Interviewer: The target is a bacterial DUF5666 domain-containing protein: MQRLTLFAAGLVLSTGALAHHGWSEYQSDKPLDLSGTIEQAGYEQPHGFVRLKTADNKTWLVVLAPPSRMESRGLAREMLKPGQRATVHGYPHRSKSDELRAENITIEGKKTELR

The starting antibody Fv, numbered sequentially along each chain: VH: EVQLVESGGGLVQPGGSLRLSCAASGFTNSNGNFHWVRQAPGKGLEWVASIQPVLEETYYADSVKGRFTISADTSKNTAYLQMNSLRAEDTAVYYCARPEDSPGISWAYWGQGTLVTVSS VL: DIQMTQSPSSLSASVGDRVTITCRASQSIGNYLAWYQQKPGKAPKLLIYSASKLQSGVPSRFSGSRSGTDFTLTISSLQPEDFATYYCQQEYGLPPTFGQGTKVEIK

This is the structural model for those sequences.
């Protein structure tokens, strides 16, 4: 029962329920892999992002990690430049059809875990 | 050329309200955060509030939470600071700042500032 | 919150002097440190970003360095236009925080 699950995970109840762009806003049961070209990027708190243009000419807003996490895991600001090819693995937003939150991003064969 | 222009400052009584604007022009994109920074007379710089206009994420200094609201209109490339329940200690020059084009971090662009005076 | 402790709070110097200003972070912030210059009645101006990188249009007499959580702004040969107040700012964590400032005055 969905109601009982809240209390079995009482130690983690606050995760994903409270913040904008929390993981709970995304469909974790429906992962997507996107490949494309970065058109724009942000590398500021609270979350970095890229606008990723895929081969079907759709532009996705891809939510990344905080700058400190990206830096510490080897995803430097300079790697997120316009024109750069990237592949992301992540979860689509529950209600926004062109927004995805990335669990990882791959640039030039280097995969960075963002969760 | 890149410009940030603040407006909306003035004299207001304690408990009053003001709405500041920061109009950005000359940026090649609208992705960077808007930051509000204030400086009381003879004092240092104090960060107030920020908005990530693409993700619509906001964050505030503890001294202004619940009283100030930051927002943005990306179609006008403009940020706003709604200041309610103003106090004498909110008296300051309020600056708007932004990073360089994407991706930028450090605040390369600043407006001229707008003076807010909270006094009886 | 990440505290930025700046020293000295003021100094007097002559044109041509080497000036050093220090900023210490209360925790590790990597290279997420900027230096700003502010003259009276003016907005801050970005001098140094990423701890040591010179902003476009800033004279090469300005430099920044990092040793652990200690950050230094150096003016190698002080010029008349360098008399101002200088601030460090960390950009690593929320909230962003500034040092209290260092006023550089003419002797």
């Amino acid at each position: 029962m969905q109601r009982l699950t809240l209390f079995a995970a009482g130690l983690v109840l606050s995760t994903g329920a409270l913040a904008h762009h929390g993981w709970s806003e995304y469909q974790s049961d429906k992962p997507l892999d996107l490949s494309g070209t970065i058109e724009q990027a942000g590398y500021e708190q609270p979350h970095g992002f890229v606008r990723l243009k895929t081969a079907d000419n759709k532009t996705w807003l891809v939510v990344l990690a905080p700058p400190s996490r990206m830096e510490s895991r080897g995803l430097a600001r300079e790697m997120l430049k316009p024109g750069q090819r990237a592949t992301v693995h992540g979860y689509p937003h529950r209600s926004k059809s062109d927004e995805l939150r990335a669990e990882n991003i791959t640039i030039e064969g280097k995969k960075t875990e963002l969760r | 050329e890149v410009q940030l222009v603040e407006s909306g400052g003035g004299l207001v009584q304690p408990g009053g309200s003001l709405r500041l604007s920061c109009a950005a022009s000359g940026f090649t994109n609208s992705n960077g955060n808007f930051h509000w920074v204030r400086q009381a007379p003879g004092k240092g710089l104090e960060w107030v509030a920020s908005i990530q206009p693409v993700l619509e994420e906001t964050y505030y200094a503890d001294s202004v939470k619940g009283r100030f609201t930051i927002s943005a209109d990306t179609s006008k490339n403009t940020a706003y600071l709604q200041m309610n329940s103003l106090r004498a200690e909110d008296t300051a020059v309020y600056y708007c700042a932004r990073p360089e084009d994407s991706p930028g971090i450090s605040w390369a662009y600043w407006g001229q500032g707008t003076l807010v005076t909270v006094s009886s | 919150d990440i505290q930025m402790t700046q020293s000295p709070s003021s100094l007097s110097a002559s044109v041509g002097d080497r000036v050093t200003i220090t900023c210490r972070a209360s925790q590790s912030i990597g290279n997420y440190l900027a230096w700003y210059q502010q003259k009276p009645g003016k907005a801050p101006k970005l001098l140094i970003y990423s701890a040591s990188k010179l902003q476009s249009g800033v004279p090469s007499r300005f430099s920044g360095s990092r040793s652990g959580t200690d950050f230094t702004l150096t003016i190698s040969s002080l010029q008349p236009e360098d008399f101002a107040t200088y601030y460090c700012q960390q950009e690593y964590g929320l909230p962003p925080t500034f040092g209290q400032g260092t006023k550089v005055e003419i002797k």

Designer: Every structure and binding effect here is predicted, and none is measured.

Interviewer: Does heavy-chain p.Tyr59Gly + light-chain p.Tyr92Leu help or hurt binding?

Designer: It hurts, by prediction. Heavy-chain Tyr59 rests against the target's Pro46, and glycine gives that up, only grazing target Ala17. Light-chain Leu92 keeps the backbone hydrogen bond to target Gln45 and the contact with Ser68, and adds Pro67. Losing the ring against proline is the likelier cost, though the replacements aren't separated.

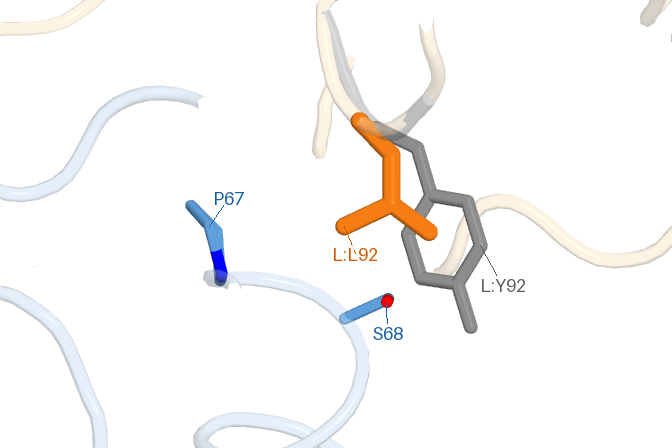
Light-chain p.Tyr92Leu beside target Pro67 and Ser68, with the old side chain gray, the new one orange and target residues blue. In every panel, a dashed line is a polar contact in that particular model; only those that persist from model to model count as bonds in the text.

Interviewer: If light-chain p.Gly93Ser were built, would it beat the baseline, still our starting design?

Designer: Probably not; they're predicted to be even. Glycine and serine both just brush the target's Gln45, so the hydroxyl seems to add nothing. Heavy-chain Pro103 loses contacts with target Ala41 and Arg77 at no apparent cost.

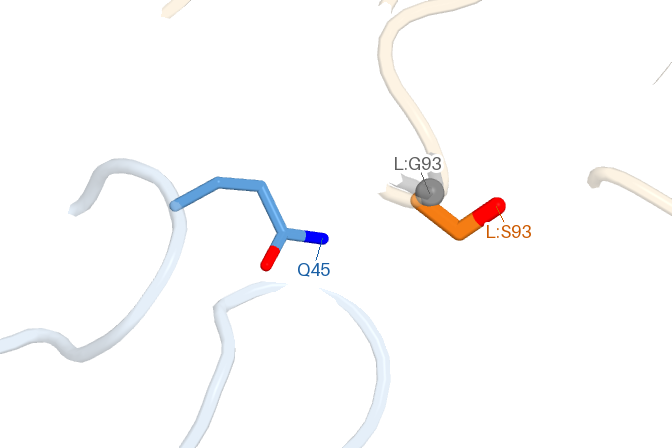
Light-chain p.Gly93Ser near target Gln45.

Interviewer: Verdict on heavy-chain p.Asn33Ser + light-chain p.Gly93Ser?

Designer: Detrimental, as modelled. Heavy-chain Asn33 lies against the target's Glu44 and hydrogen-bonds to it and to the Gln45 backbone. The shorter serine bonds only to Glu44. The binder shifts, and heavy-chain His35 loses its own bond to Glu44. Since the light-chain replacement is neutral alone, Ser33 is the probable cause.

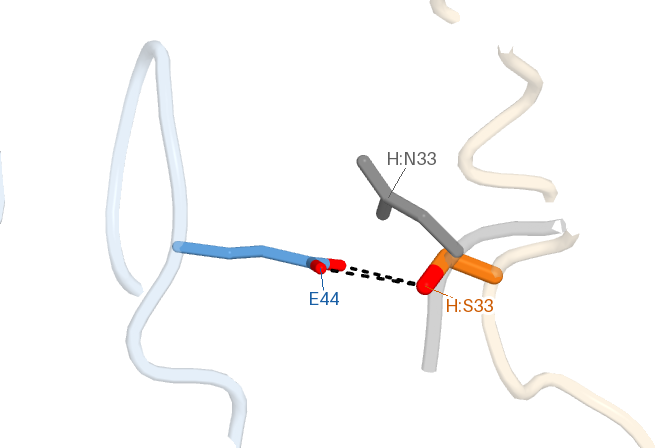
Heavy-chain p.Asn33Ser beside target Glu44.

Interviewer: Does heavy-chain p.Gln52Ser + p.Val54Leu help or hurt?

Designer: It hurts predicted binding badly. In the baseline, both CDR-H2 residues press on the target's Phe49, and Val54 also meets Leu61. Shortening one and enlarging the other may spoil that fit, but the new design can't be placed reliably on the target, so there are no contacts to explain it.

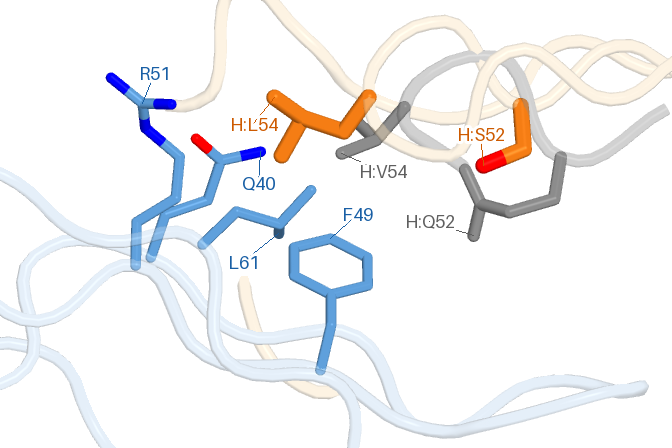
Heavy-chain p.Gln52Ser + p.Val54Leu with target Gln40, Phe49, Arg51 and Leu61.

Interviewer: Would heavy-chain p.His35Gln + light-chain p.Leu94Asn beat the baseline?

Designer: Probably not; it's predicted to fall far short. Heavy-chain His35 hydrogen-bonds to the target's Glu44, while glutamine finds no lasting partner. Light-chain Leu94 covers target Gln45 and Pro46, while polar asparagine scarcely reaches Pro46. Heavy-chain Asn33 also loses its bonds to this target loop. Either replacement could be responsible.

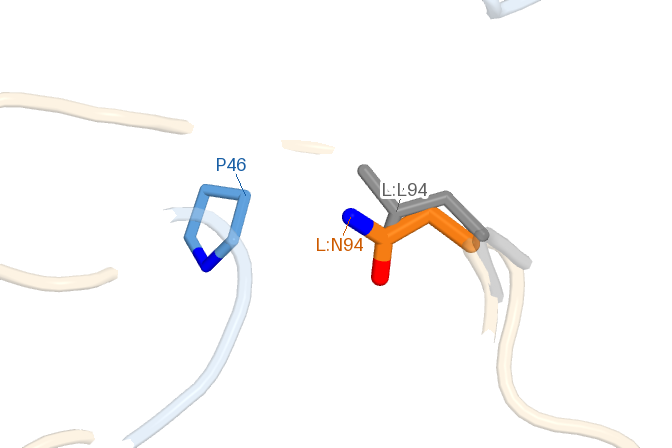
Light-chain p.Leu94Asn near target Pro46.

Interviewer: Verdict on heavy-chain p.Asn33Asp + p.Leu55Met?

Designer: Neutral, in the prediction. Asp33 gives up asparagine's hydrogen bonds and puts a negative charge beside the target's Glu44. Met55 keeps leucine's contacts with target His21, His47, Phe49 and Leu61 and extends to Val63. Extra nonpolar contact may offset the repulsion, but the binder also shifts, which clouds that reading. The baseline stays.

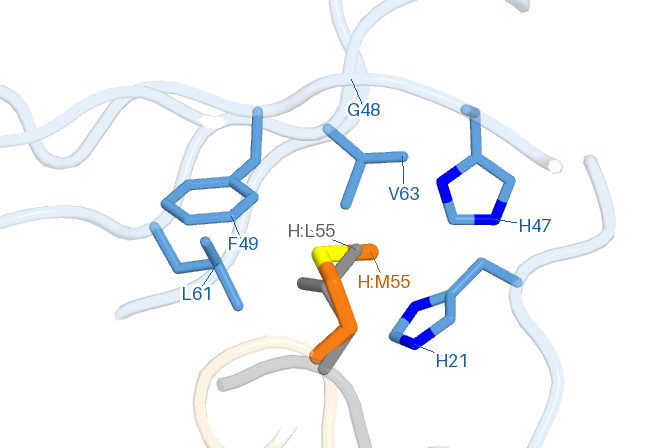
Heavy-chain p.Leu55Met among target His21, His47, Phe49, Leu61 and Val63.

Interviewer: Does light-chain p.Tyr92His help or hurt?

Designer: It helps predicted binding and becomes the baseline. The smaller ring in CDR-L3 keeps the backbone hydrogen bond to the target's Gln45 but loses tyrosine's contact with Ser68. Heavy-chain Pro103 also drops a bond to target Arg77. These contacts don't explain the gain.

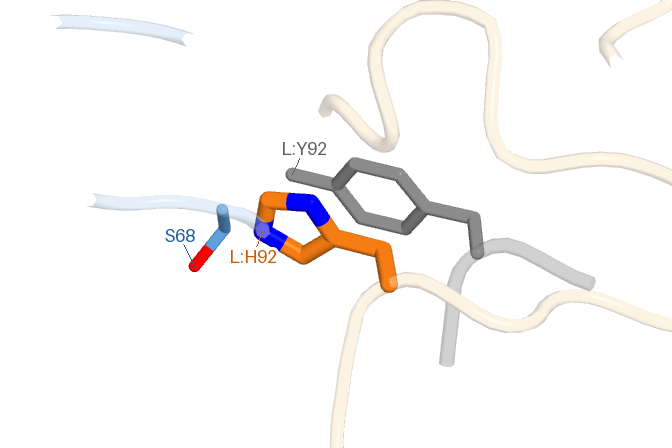
Light-chain p.Tyr92His near target Ser68.

Interviewer: Would heavy-chain p.Ser102Met + light-chain p.Tyr32Trp beat that baseline?

Designer: Most likely, yes, by the prediction, and both carry forward. Light-chain Trp32 in CDR-L1 covers the target's Pro67, Ser68 and Glu71 as tyrosine does, but trades a hydrogen bond to the Pro67 backbone for one to Glu71. An indole offers a broad face and an NH donor, which should suit proline beside a carboxylate. Heavy-chain position 102 makes only glancing contact before and after. That points toward tryptophan without isolating it.

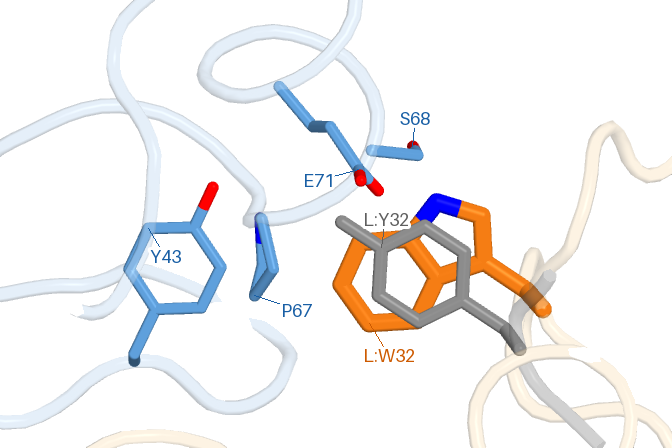
Light-chain p.Tyr32Trp with target Tyr43, Pro67, Ser68 and Glu71.

Interviewer: Verdict on heavy-chain p.Asn29Ile + p.Asn33Thr?

Designer: Strongly detrimental, as computed. Asn29 merely skims the target's Gln40, and isoleucine makes no stable contact. Thr33, like serine earlier, bonds to target Glu44 but loses the packing there and the bond to the Gln45 backbone. More is visibly lost at 33, although Ile29 might also disturb the CDR-H1 loop they share.

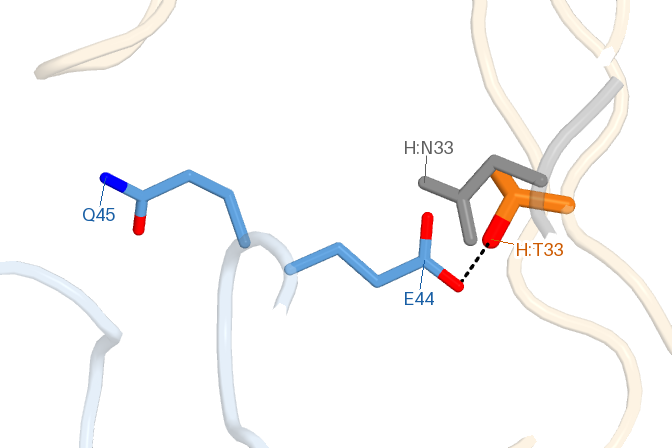
Heavy-chain p.Asn33Thr beside target Glu44 and Gln45.

Interviewer: Does heavy-chain p.Pro103Met + p.Gly104Ser help or hurt?

Designer: It's predicted to help, and both join the baseline. Pro103 in CDR-H3 touches only the target's Arg77. Methionine keeps that packing and backbone hydrogen bond while stretching across target Ala41, Gly42 and Tyr43. Ser104, like glycine, stays marginal. Heavy-chain Met102 now meets target Gln40 and Glu44 and bonds backbone to backbone with Tyr43. The loop seems to settle more closely, outweighing contacts lost by heavy-chain Asn31 and Asn33.

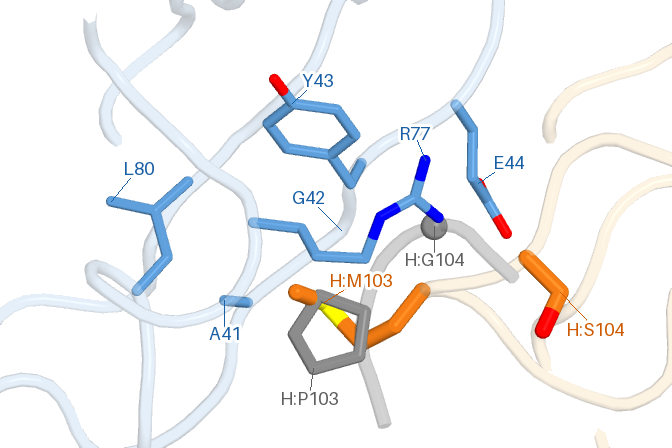
Heavy-chain p.Pro103Met + p.Gly104Ser with target Ala41, Gly42, Tyr43, Glu44 and Arg77.

Interviewer: Would heavy-chain p.Ser104Asp + light-chain p.Leu94Ser beat the baseline?

Designer: Probably not; the prediction has it falling short. Heavy-chain Asp104 turns a faint contact into a salt bridge with the target's Arg77. However, light-chain Ser94 hardly reaches target Gln45 and Pro46, which leucine covers, and heavy-chain Met102 and Ile105 each lose a contact. The bridge apparently can't repay the lost packing, though its own effect remains unknown.

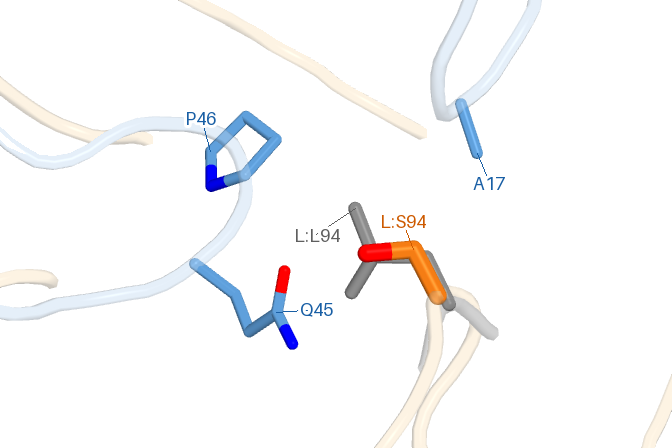
Light-chain p.Leu94Ser with target Ala17, Gln45 and Pro46.

Interviewer: Verdict on heavy-chain p.Asn33Tyr + p.Val54Asn?

Designer: Detrimental, the prediction says. Tyr33 keeps the contact with the target's Glu44 and the bond to the Gln45 backbone. Asn54 abandons target Phe49 and Leu61 to hydrogen-bond with Gln40 and Arg51. The binder shifts, and heavy-chain Leu55 comes off target His47 and Val63. Polar bonds may be a poor exchange for that hydrophobic patch, or tyrosine's bulk may contribute.

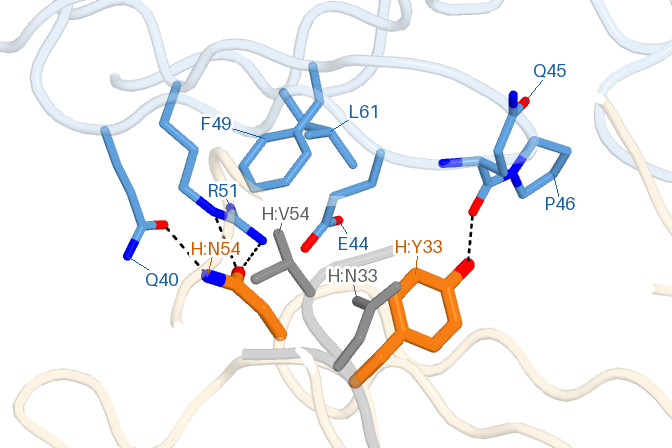
Heavy-chain p.Asn33Tyr + p.Val54Asn with target Gln40, Glu44, Gln45, Phe49, Arg51 and Leu61.

Interviewer: Does heavy-chain p.Tyr59Phe + p.Asp101Arg help or hurt?

Designer: It hurts, as modelled. Phe59 stays on the target's Pro46 and adds Leu18. Arg101 might seem a natural partner for target Glu44, but like aspartate it only grazes that residue and forms no salt bridge. Heavy-chain Met102 loses its contact with Glu44, so the charge reversal may unsettle CDR-H3, though the contacts don't decide it.

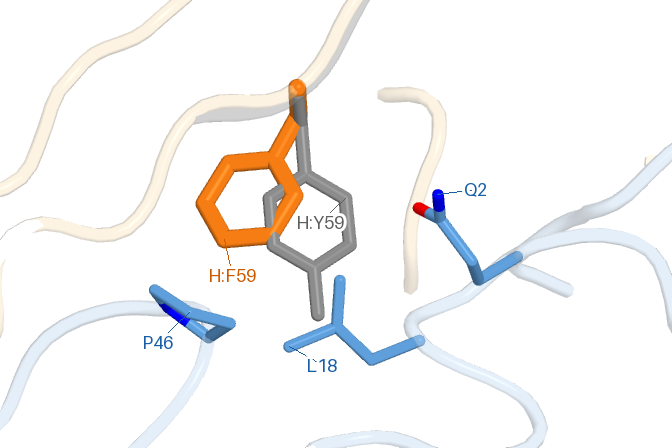
Heavy-chain p.Tyr59Phe with target Gln2, Leu18 and Pro46.

Interviewer: Would heavy-chain p.Tyr59Trp beat the baseline?

Designer: Probably not; they're computed to be level, so tyrosine stays. Tryptophan keeps the target's Pro46 and adds Gln45, while heavy-chain Glu57 loses its packing against target His47. The site appears to accept a larger ring without rewarding it.

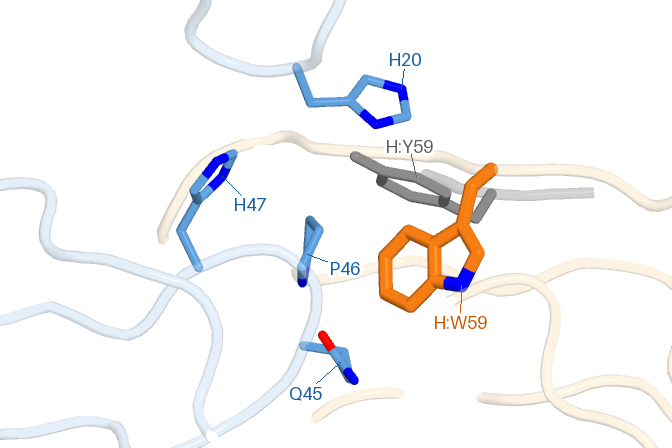
Heavy-chain p.Tyr59Trp with target His20, Gln45, Pro46 and His47.

Interviewer: Verdict on heavy-chain p.Met103Ser + light-chain p.Gly93Val?

Designer: Predicted to be detrimental. Heavy-chain Ser103 retains the backbone bond to the target's Arg77 but loses all of methionine's packing on Ala41, Gly42, Tyr43 and Arg77. Light-chain Val93, like glycine, only skirts target Gln45. This suggests that side-chain reach matters at 103, though valine could also strain its own loop.

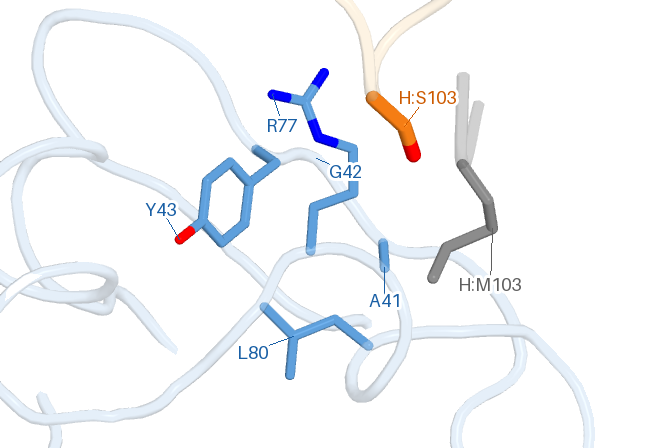
Heavy-chain p.Met103Ser with target Ala41, Gly42, Tyr43 and Arg77.

Interviewer: Does heavy-chain p.Asn33Leu + light-chain p.His92Ser help or hurt?

Designer: It hurts predicted binding. Heavy-chain Leu33 is about asparagine's size and still touches the target's Glu44, but without the amide it loses the bond to the Gln45 backbone. Light-chain Ser92 keeps histidine's backbone bonds to target Gln45 and Ser68, yet loses the packing on Ser68 that histidine has in this baseline. The binder shifts too, and either loss could matter.

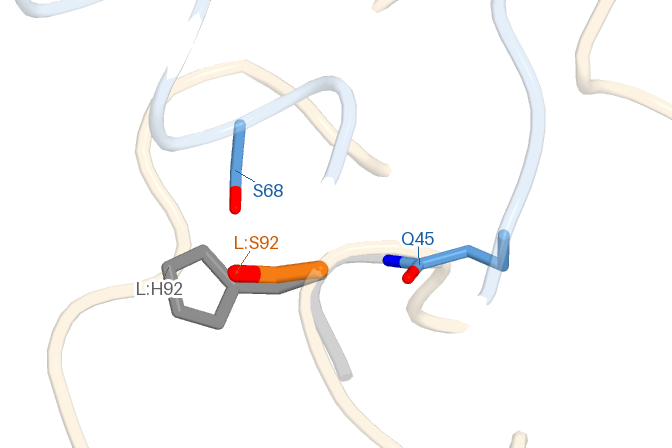
Light-chain p.His92Ser with target Gln45 and Ser68.

Interviewer: Would heavy-chain p.Gln52Leu beat the baseline?

Designer: Probably not; it's expected to fall short. By now Gln52 lies against the target's Pro46 and hydrogen-bonds to Glu44 and the His47 backbone. Leucine makes neither bond and scarcely meets Gln45 and Pro46. The binder shifts, and heavy-chain Asn33, Leu55 and Glu57 lose contacts. With just one replacement involved, the amide looks like an anchor for this target loop.

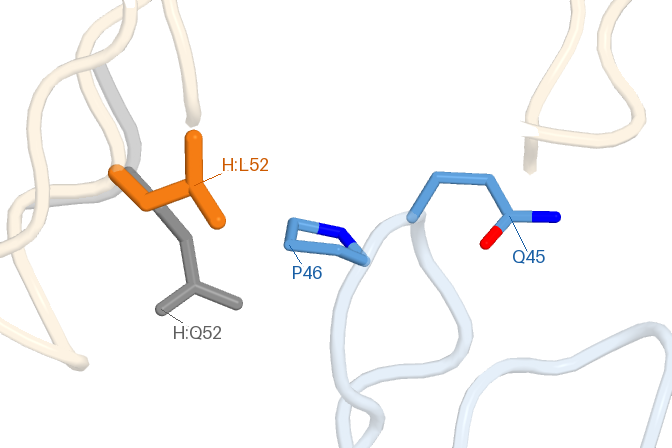
Heavy-chain p.Gln52Leu near target Gln45 and Pro46.

Interviewer: Which design is best overall?

Designer: The one carrying heavy-chain p.Ser102Met + p.Pro103Met + p.Gly104Ser and light-chain p.Tyr32Trp + p.Tyr92His. It's predicted to bind far better than the starting design, with a confidently modelled interface.

Its sequences are: VH: EVQLVESGGGLVQPGGSLRLSCAASGFTNSNGNFHWVRQAPGKGLEWVASIQPVLEETYYADSVKGRFTISADTSKNTAYLQMNSLRAEDTAVYYCARPEDMMSISWAYWGQGTLVTVSS VL: DIQMTQSPSSLSASVGDRVTITCRASQSIGNWLAWYQQKPGKAPKLLIYSASKLQSGVPSRFSGSRSGTDFTLTISSLQPEDFATYYCQQEHGLPPTFGQGTKVEIK

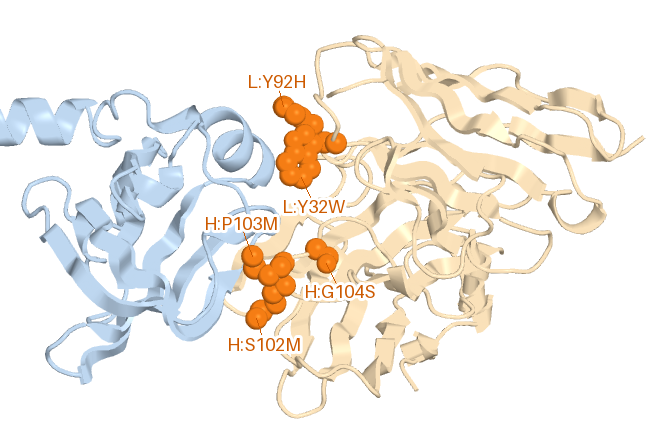
The whole final complex, with the target pale blue, the binder pale orange and side chains that differ from the start as orange spheres.

Interviewer: What does this target want from a binder?

Designer: The predictions favor polar partners and close packing around the target's loop from Glu44 to His47. Heavy-chain Asn33 and Gln52 supply amides, and heavy-chain Glu57 bonds to target His47. Target Pro46 is covered by an aromatic ring at heavy-chain 59 and leucine at light-chain 94.

On the flanks, they favor nonpolar heavy-chain 54 and 55 against target Phe49, Leu61 and Val63, and long, flexible methionines at heavy-chain 102 and 103 along target Gln40 to Glu44 and Arg77. Light-chain Trp32 suits target Pro67, Ser68 and Glu71, with histidine preferred to tyrosine at light-chain 92.

They argue against making heavy-chain 52 nonpolar, shrinking heavy-chain 33, 59 or 103, and putting polar residues at heavy-chain 54 or light-chain 94. Heavy-chain His35 is also safer left alone. Most of that evidence comes from paired replacements, so individual blame is tentative, but designs that trade nonpolar packing for a new hydrogen bond or salt bridge tend to fall behind in these predictions.